The starting design is a nanobody against a putative pterin-4-alpha-carbinolamine dehydratase from Chloroflexota, and its three CDR loops sit against a patch of strands and loops.

Target: MSLLNKDCVKTRAETPKLQDTEIKELLKETPCWTISHETKIPHLIREFEFSDFASSLEFVNQVGVDSDKQDHHPKIVLEWGLVRVEWWTHSIGGLHINDFIMAFRCDRIYE

Starting design: QVQLQESGGGLVQAGGSLRLSCAASGNIFSLGLMGWYRQAPGKEREFVAAILRKGSTKYADSVKGRFTISRDNAKNTVYLQMNSLKPEDTAVYYCASSFEEYWGQGTQVTVSS

Here is the predicted structure of the unmutated complex.
Amino acid sequence: MSLLNKDCVKTRAETPKLQDTEIKELLKETPCWTISHETKIPHLIREFEFSDFASSLEFVNQVGVDSDKQDHHPKIVLEWGLVRVEWWTHSIGGLHINDFIMAFRCDRIYE
Amino acid sequence: QVQLQESGGGLVQAGGSLRLSCAASGNIFSLGLMGWYRQAPGKEREFVAAILRKGSTKYADSVKGRFTISRDNAKNTVYLQMNSLKPEDTAVYYCASSFEEYWGQGTQVTVSS
């Protein structure tokens, strides 16, 4: 499956969560991302490195603009030299293809 | 969950050296930045040094030129080489993960005059 040029789709409460086998395949397209089980709902997480705070902030702004366009929004934590981005889908209480689409788009923004 | 364990503290004479280690275990997503902090008796915890996974470093002015932070990403371990130690370096030294989300229990460094 290719995530290139994919847009987020509308999610409904009855939409099934991704199964572990599907997640494994999608992680091949987003190899720098990991699954966190720190909370009840798994999160797709990556930390991005930058040379200074201003560069980190610009990246956050670019992700924010894209998130609004796609109507799917992450948790973002920012500090000197580092941005952590977390994706998950609230309405289904788990991971959805949209989370991986947005992770892939974050990776493209970072390039 | 990330667990951080410091080691390498002890008593050393002024002018001496120590090397601190901090081993991380568990979910490593919080290790993009690792840092050292210290707290002397009666003082607030203060920043000492930080290192990004790709190797960029940042130091407090008080330790520049004397301390060197490094990391071994394969072992998920960060180090603090402390040279030319002074009595004012006496403190409990703490290791912290990205965003100061997880902390070790600390290791005591005592520098005698």
């Amino acid at each position: 499956m290719s995530l290139l040029n994919k847009d987020c789709v509308k999610t409904r409460a009855e939409t099934p969560k991704l199964q572990d086998t599907e997640i494994k395949e999608l992680l091949k397209e987003t190899p720098c991302w990991t699954i966190s089980h720190e909370t009840k709902i798994p999160h797709l997480i990556r930390e991005f490195e930058f040379s200074d705070f201003a560069s980190s902030l610009e990246f956050v702004n670019q992700v924010g603009v894209d998130s609004d366009k796609q109507d799917h929004h992450p948790k973002i934590v920012l500090e000197w030299g580092l941005v952590r981005v977390e994706w998950w889908t609230h309405s289904i209480g788990g991971l959805h293809i949209n989370d991986f689409i947005m992770a892939f788009r974050c990776d493209r923004i970072y390039e | 969950q990330v667990q951080l364990q410091e080691s390498g503290g002890g008593l050393v004479q002024a002018g001496g050296s120590l090397r601190l280690s901090c081993a991380a275990s568990g979910n490593i997503f919080s290790l993009g930045l690792m840092g050292w902090y210290r707290q002397a008796p009666g003082k607030e915890r203060e920043f000492v040094a930080a290192i990004l996974r790709k190797g960029s470093t940042k130091y407090a002015d008080s330790v520049k030129g004397r301390f060197t932070i490094s990391r071994d990403n394969a072992k998920n371990t960060v180090y603090l080489q402390m040279n030319s130690l002074k009595p004012e370096d006496t403190a409990v030294y703490y290791c912290a993960s990205s965003f100061e989300e997880y902390w070790g229990q600390g290791t005591q460094v005592t520098v005698s005059s």

Numbering is sequential along each chain, not by an antibody scheme. CDR1 lies by the target's S36, I45 and E47, CDR2 by E49 and W80, and CDR3 by V77, E79, L82 and R84. Mutations are always in the binder, and the residues they contact are the target's. All structures and binding changes here are computed, not measured.

## Design 1

The mutations are S30→V, L52→Q and F99→L. S30 hydrogen-bonds to R84, L52 rests against E49 and W80 to L82, and F99 covers V77 to E79, L82 and R84. Is this design worse than the start?

Prediction: Yes, far worse. The model cannot place it reliably. Losing a hydroxyl, a nonpolar contact and an aromatic ring could each contribute.

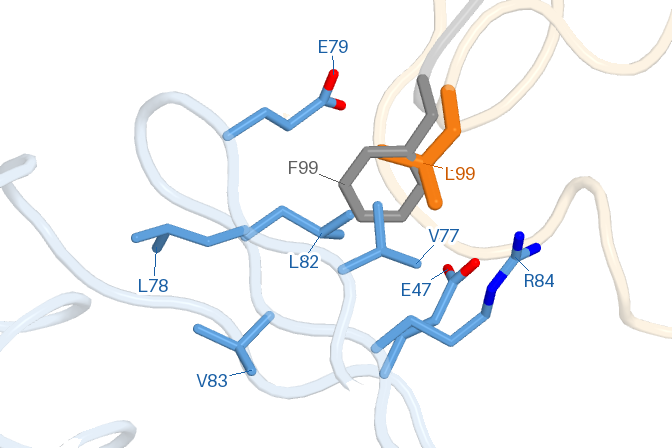
F99→L near the target's V77, L82 and R84, with the old side chain gray, the new orange and the target blue. In every panel, a dashed line is a polar contact in that particular model; only those that persist from model to model count as bonds in the text.

## Design 2

In CDR1, F29 lies against S36 and I45, and G32's backbone hydrogen-bonds to E47. Do F29→S and G32→K help or harm binding?

Prediction: They harm it, leaving the binding position uncertain. Serine gives up the ring's surface, and lysine may be too long for glycine's place.

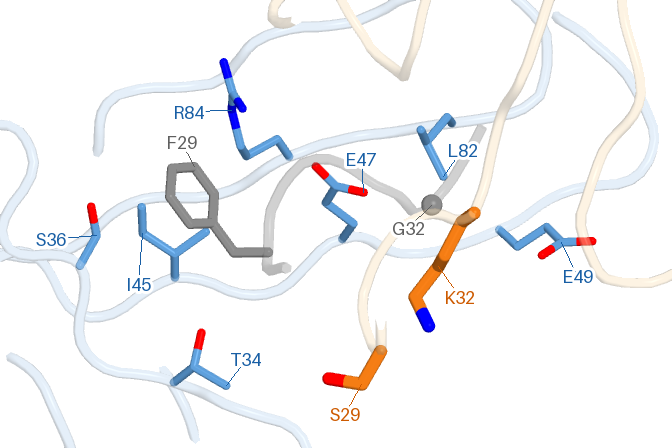
G32→K and F29→S near the target's S36, I45 and E47.

## Design 3

F29→Y, S30→N and L52→A alter the contacts with I45, R84 and W80, respectively. Do they favour or disfavour binding?

Prediction: They strongly disfavour it, and no dependable pose emerges. Alanine may be too short to fill leucine's space beside W80.

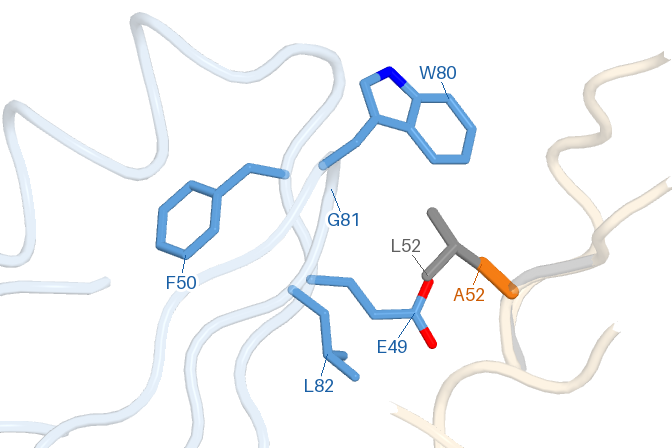
L52→A near the target's W80, G81 and L82.

## Design 4

L52→A shrinks the side chain beside W80, and F99→W enlarges the ring over V77 and L82. Is the design worse than the start?

Prediction: Yes, much worse, with no settled pose. L52→A is shared with design 3, making it the likelier cause.

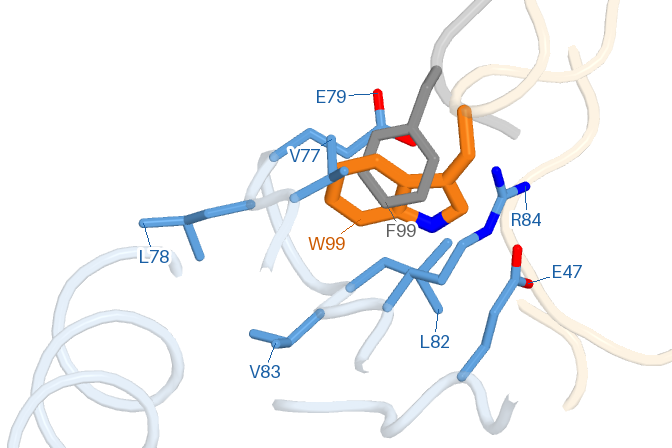
F99→W near the target's V77, L82 and R84.

## Design 5

L31 grazes E47, R53 grazes E49, and F99 covers V77 and L82. Do L31→F, R53→K and F99→M help or harm?

Prediction: They harm binding greatly, and placement is unreliable. Flexible methionine may substitute poorly for a flat ring, though the other mutations could contribute.

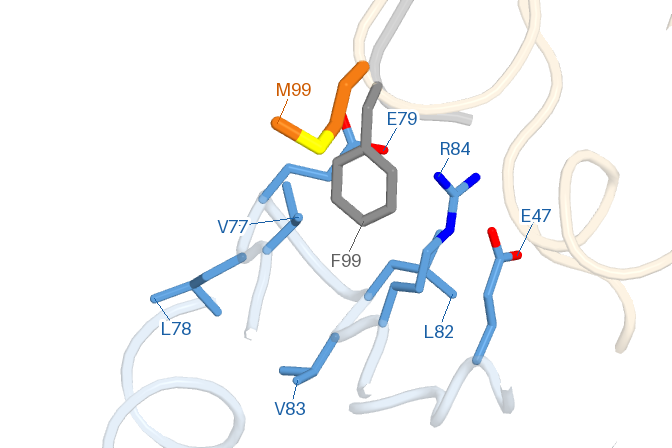
F99→M near the target's V77, L82 and R84.

## Design 6

F29→L removes the ring beside S36 and I45, and S98→G removes a hydroxyl bonded to E47. Is binding favoured or disfavoured?

Prediction: Neither, so the start stays. L29 brushes E47 and E49, and G98 brushes E79 and L82. Backbone bonds to E38 and E47 disappear, perhaps offset by R53 forming a salt bridge with E49 and S56 meeting W80.

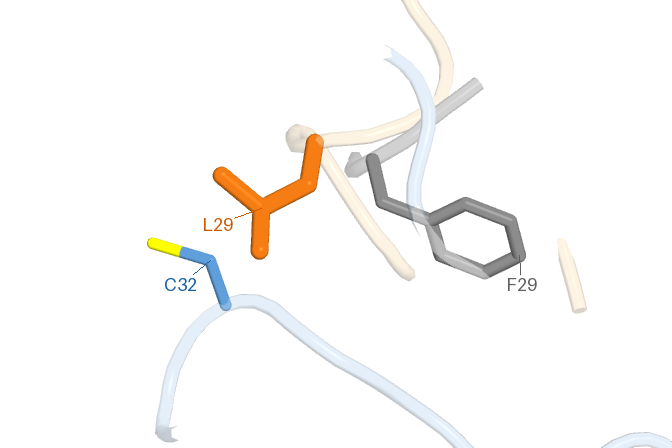
F29→L with the target's C32.

## Design 7

L52 lies by W80, F99 covers L82, and Y102 hydrogen-bonds to E38. With L52→R, F99→V and Y102→H, is the design worse than the start?

Prediction: Yes, by a wide margin, and its pose is unresolved. A charge at 52 and a small side chain at 99 may both spoil nonpolar packing.

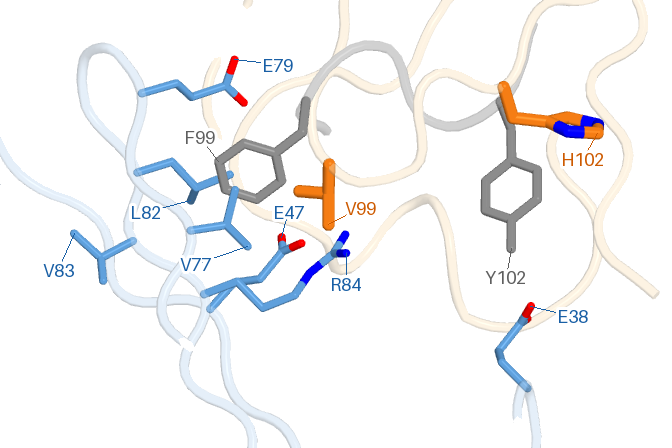
F99→V and Y102→H near the target's E38, V77 and L82.

## Design 8

F29 touches S36 and I45, G32 bonds to E47, and L33 leans on W80. Do F29→Y, G32→A and L33→R help or harm?

Prediction: They help, and all are carried forward. Y29 hydrogen-bonds to S36, and A32 meets E47. R33 forms a salt bridge with E79, bonds to W80's backbone and lies along L82.

Arginine plausibly suits this spot by pairing a long stem with a positive tip, though no mutation is isolated. The gain comes despite F99 losing its backbone bond to E79 and the binder's E100 nearing that like charge.

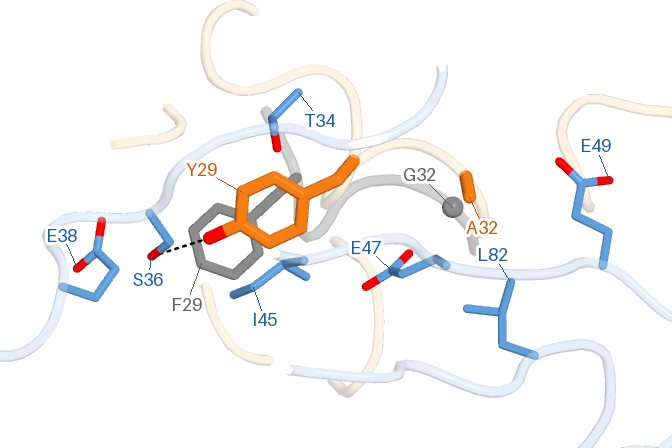
F29→Y and G32→A near the target's S36, I45 and E47.

## Design 9

K58 rests on W80, and F99 now touches E47, V77, E79, L82 and R84. Do K58→R and F99→W favour or disfavour binding relative to design 8?

Prediction: They favour it, making this the best design so far. R58 still meets W80, while W99 keeps phenylalanine's contacts, reaches V83 and hydrogen-bonds to E47. The pose shifts: L52 and S56 reach S51, and Y29 leaves S36 and I45.

Tryptophan's larger ring and NH donor probably suit this partly nonpolar, partly acidic surface. That points further toward L52→A as the trouble in design 4.

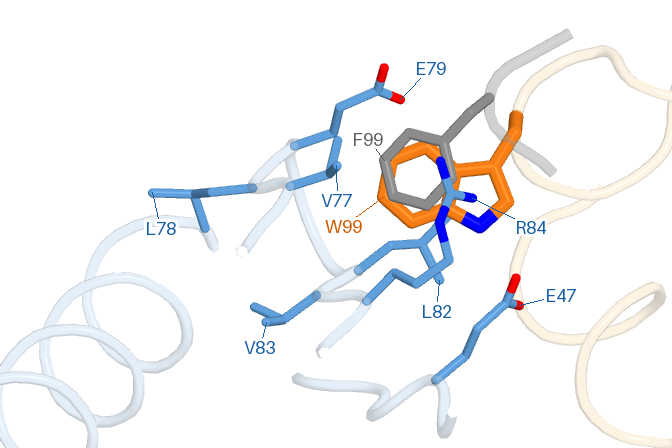
F99→W near the target's E47, V83 and R84.

## Design 10

L52 touches S51, W80 and G81, K54 has no stable partner, and W99 bonds to E47. With L52→N, K54→R and W99→F, is the design worse than design 9?

Prediction: Yes, far worse, with uncertain placement. Phenylalanine served in earlier designs, so polar asparagine at 52 is the stronger suspect.

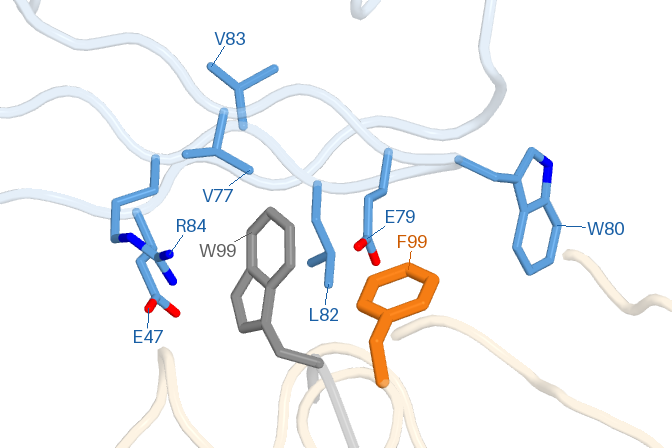
W99→F near the target's E47, V77 and L82.

## Design 11

L52→H replaces the leucine beside W80, and W99→R the ring spanning E47 and L82. Do they help or harm?

Prediction: They harm binding severely, and no reliable pose is found. Both add polarity where nonpolar contact seems to matter, and arginine might also repel the target's R84.

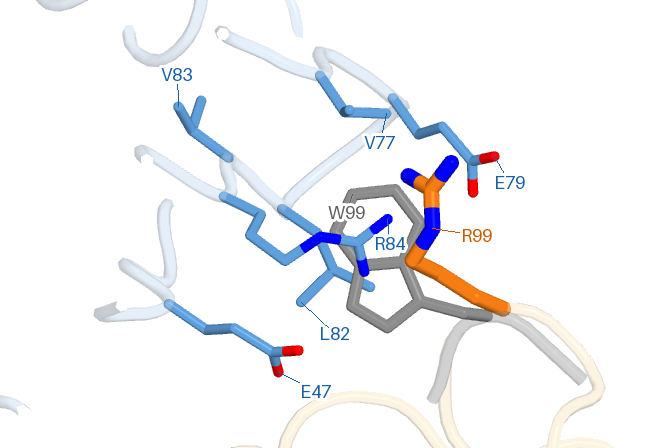
W99→R near the target's E47, L82 and R84.

## Design 12

S56 bonds to S51's backbone, R58 rests on W80, and W99 covers V77 and L82. Do S56→Y, R58→I and W99→K favour or disfavour binding?

Prediction: They heavily disfavour it, leaving the pose in doubt. Lysine probably cannot match the ring's coverage, and tyrosine may crowd S51.

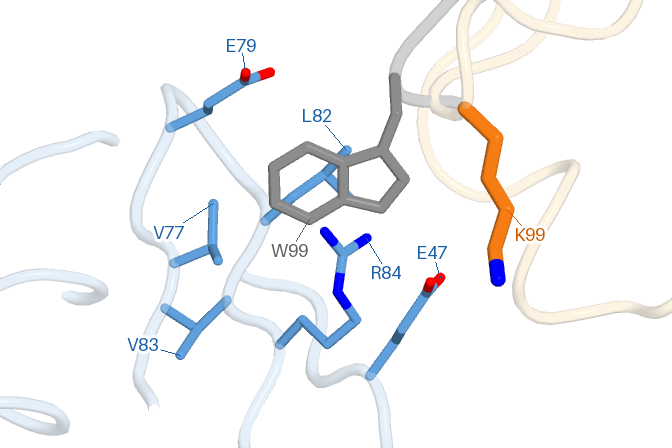
W99→K near the target's V77, L82 and R84.

## Design 13

L52→K and R58→F change side chains that both contact W80. Is this worse than the best design so far?

Prediction: Yes, much worse, without a trustworthy pose. W99 is intact, yet replacing L52 again accompanies a large loss, although R58→F may share the blame.

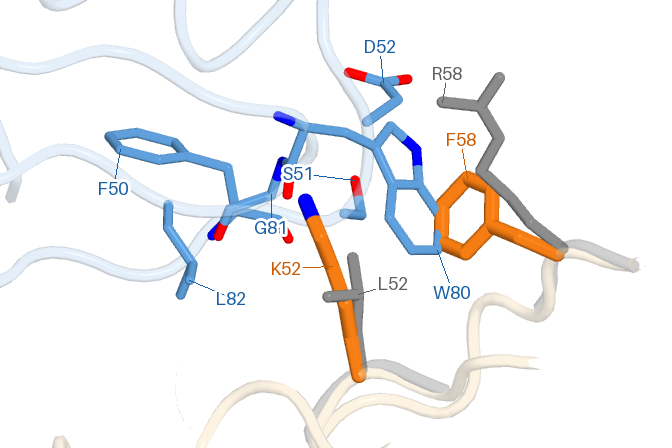
L52→K and R58→F near the target's S51, W80 and G81.

## Design 14

Y29 now lies against E47, T57 skims W80, and R58 rests on it. Do Y29→Q, T57→G and R58→K help or harm?

Prediction: They help, and this becomes the best design so far. Q29 only brushes E47, G57 skims W80, and K58 keeps arginine's contact. These contacts do not explain the gain.

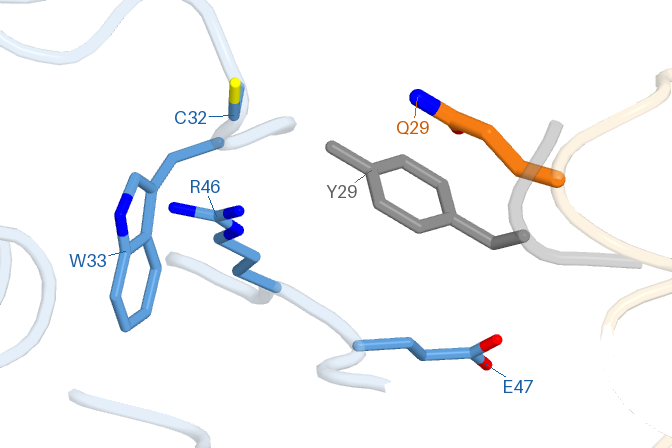
Y29→Q near the target's W33, R46 and E47.

## Design 15

L52 sits by W80 and G81, R53 forms a salt bridge with E49, and S56 bonds to S51. Do L52→F, R53→K and S56→R favour or disfavour binding relative to design 14?

Prediction: They strongly disfavour it, and the binder cannot be placed with confidence. Phenylalanine is nonpolar too, so shape may matter at 52, though the other mutations could also disturb hydrogen bonds.

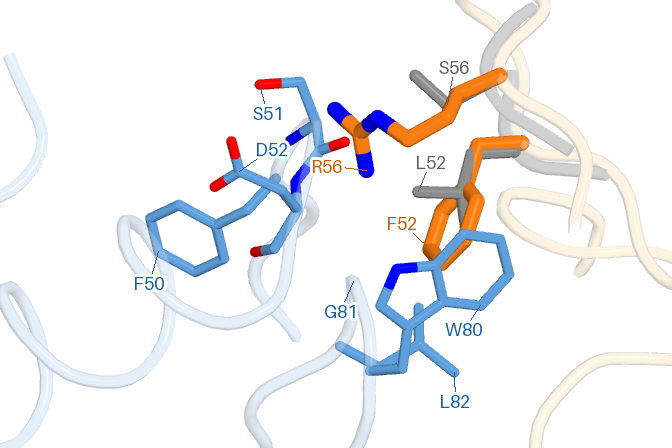
L52→F and S56→R near the target's S51, W80 and G81.

## Design 16

Q29 brushes E47, while R33 and R53 form salt bridges with E79 and E49. With Q29→G, R33→K and R53→E, is the design worse than design 14?

Prediction: Yes, far worse, with no clear pose. Glutamate at 53 would likely repel E49, and lysine may not reach both E79 and W80's backbone.

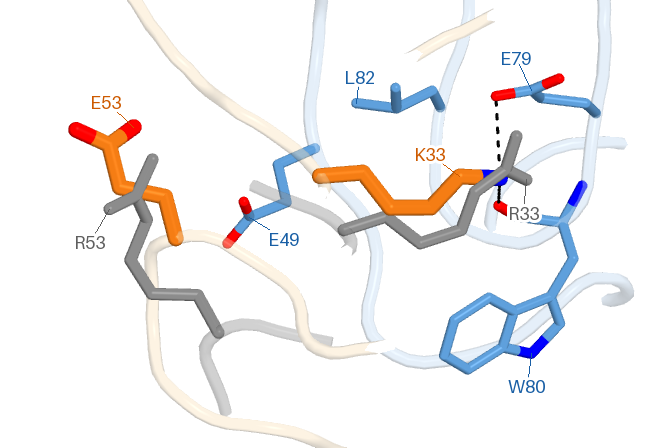
R33→K and R53→E near the target's E49, E79 and W80.

## Design 17

G57 skims W80 and K58 rests on it. Do G57→T and K58→R help or harm?

Prediction: Neither, really, so design 14 stays. Both contacts with W80 persist. Since this reverses design 14's other mutations at no clear cost, Y29→Q probably supplied that gain.

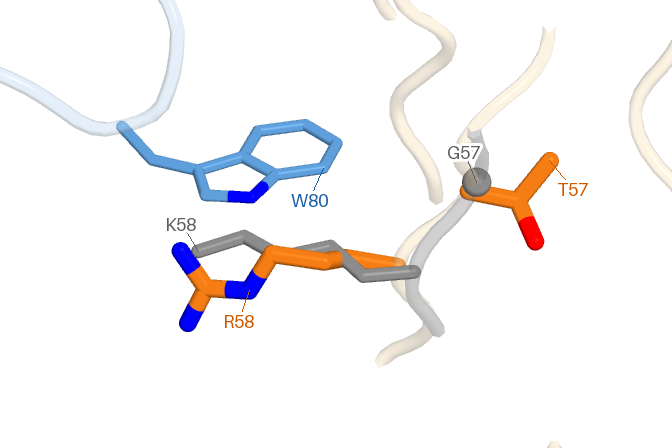
K58→R and G57→T beside the target's W80.

## What the target wants

Design 14 is the best overall, carrying F29→Q, G32→A, L33→R, T57→G and F99→W. It is predicted to bind far better than the start, with moderate confidence in its interface.

Final design: QVQLQESGGGLVQAGGSLRLSCAASGNIQSLARMGWYRQAPGKEREFVAAILRKGSGKYADSVKGRFTISRDNAKNTVYLQMNSLKPEDTAVYYCASSWEEYWGQGTQVTVSS

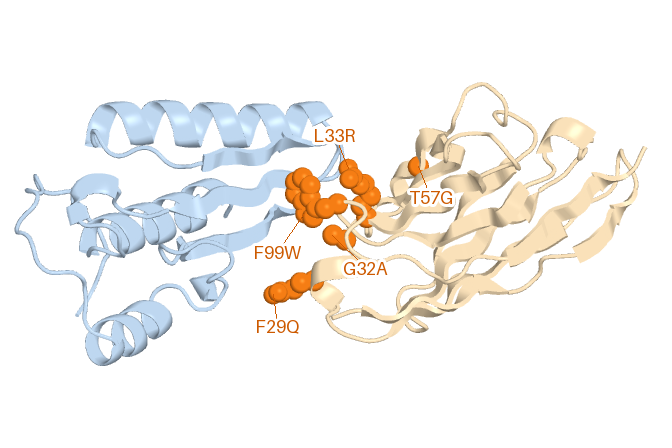
The whole final complex, with the target pale blue, the binder pale orange and side chains that differ from the start as orange spheres.

The predictions favour a large aromatic at binder position 99, preferably tryptophan, covering the target's V77, L82 and R84 while bonding to E47. They favour leucine at 52 against S51, W80 and G81, and arginines at 33 and 53 to pair with E79 and E49. Small side chains appear to suit 32, beside E49, and 56, where serine bonds to S51's backbone. Position 29 needs no ring in this pose, and 58 accepts lysine or arginine against W80.

They argue against replacing L52, putting non-aromatic side chains at 99, or placing a negative charge opposite E49. Those changes always came with others, so each warning is an inference.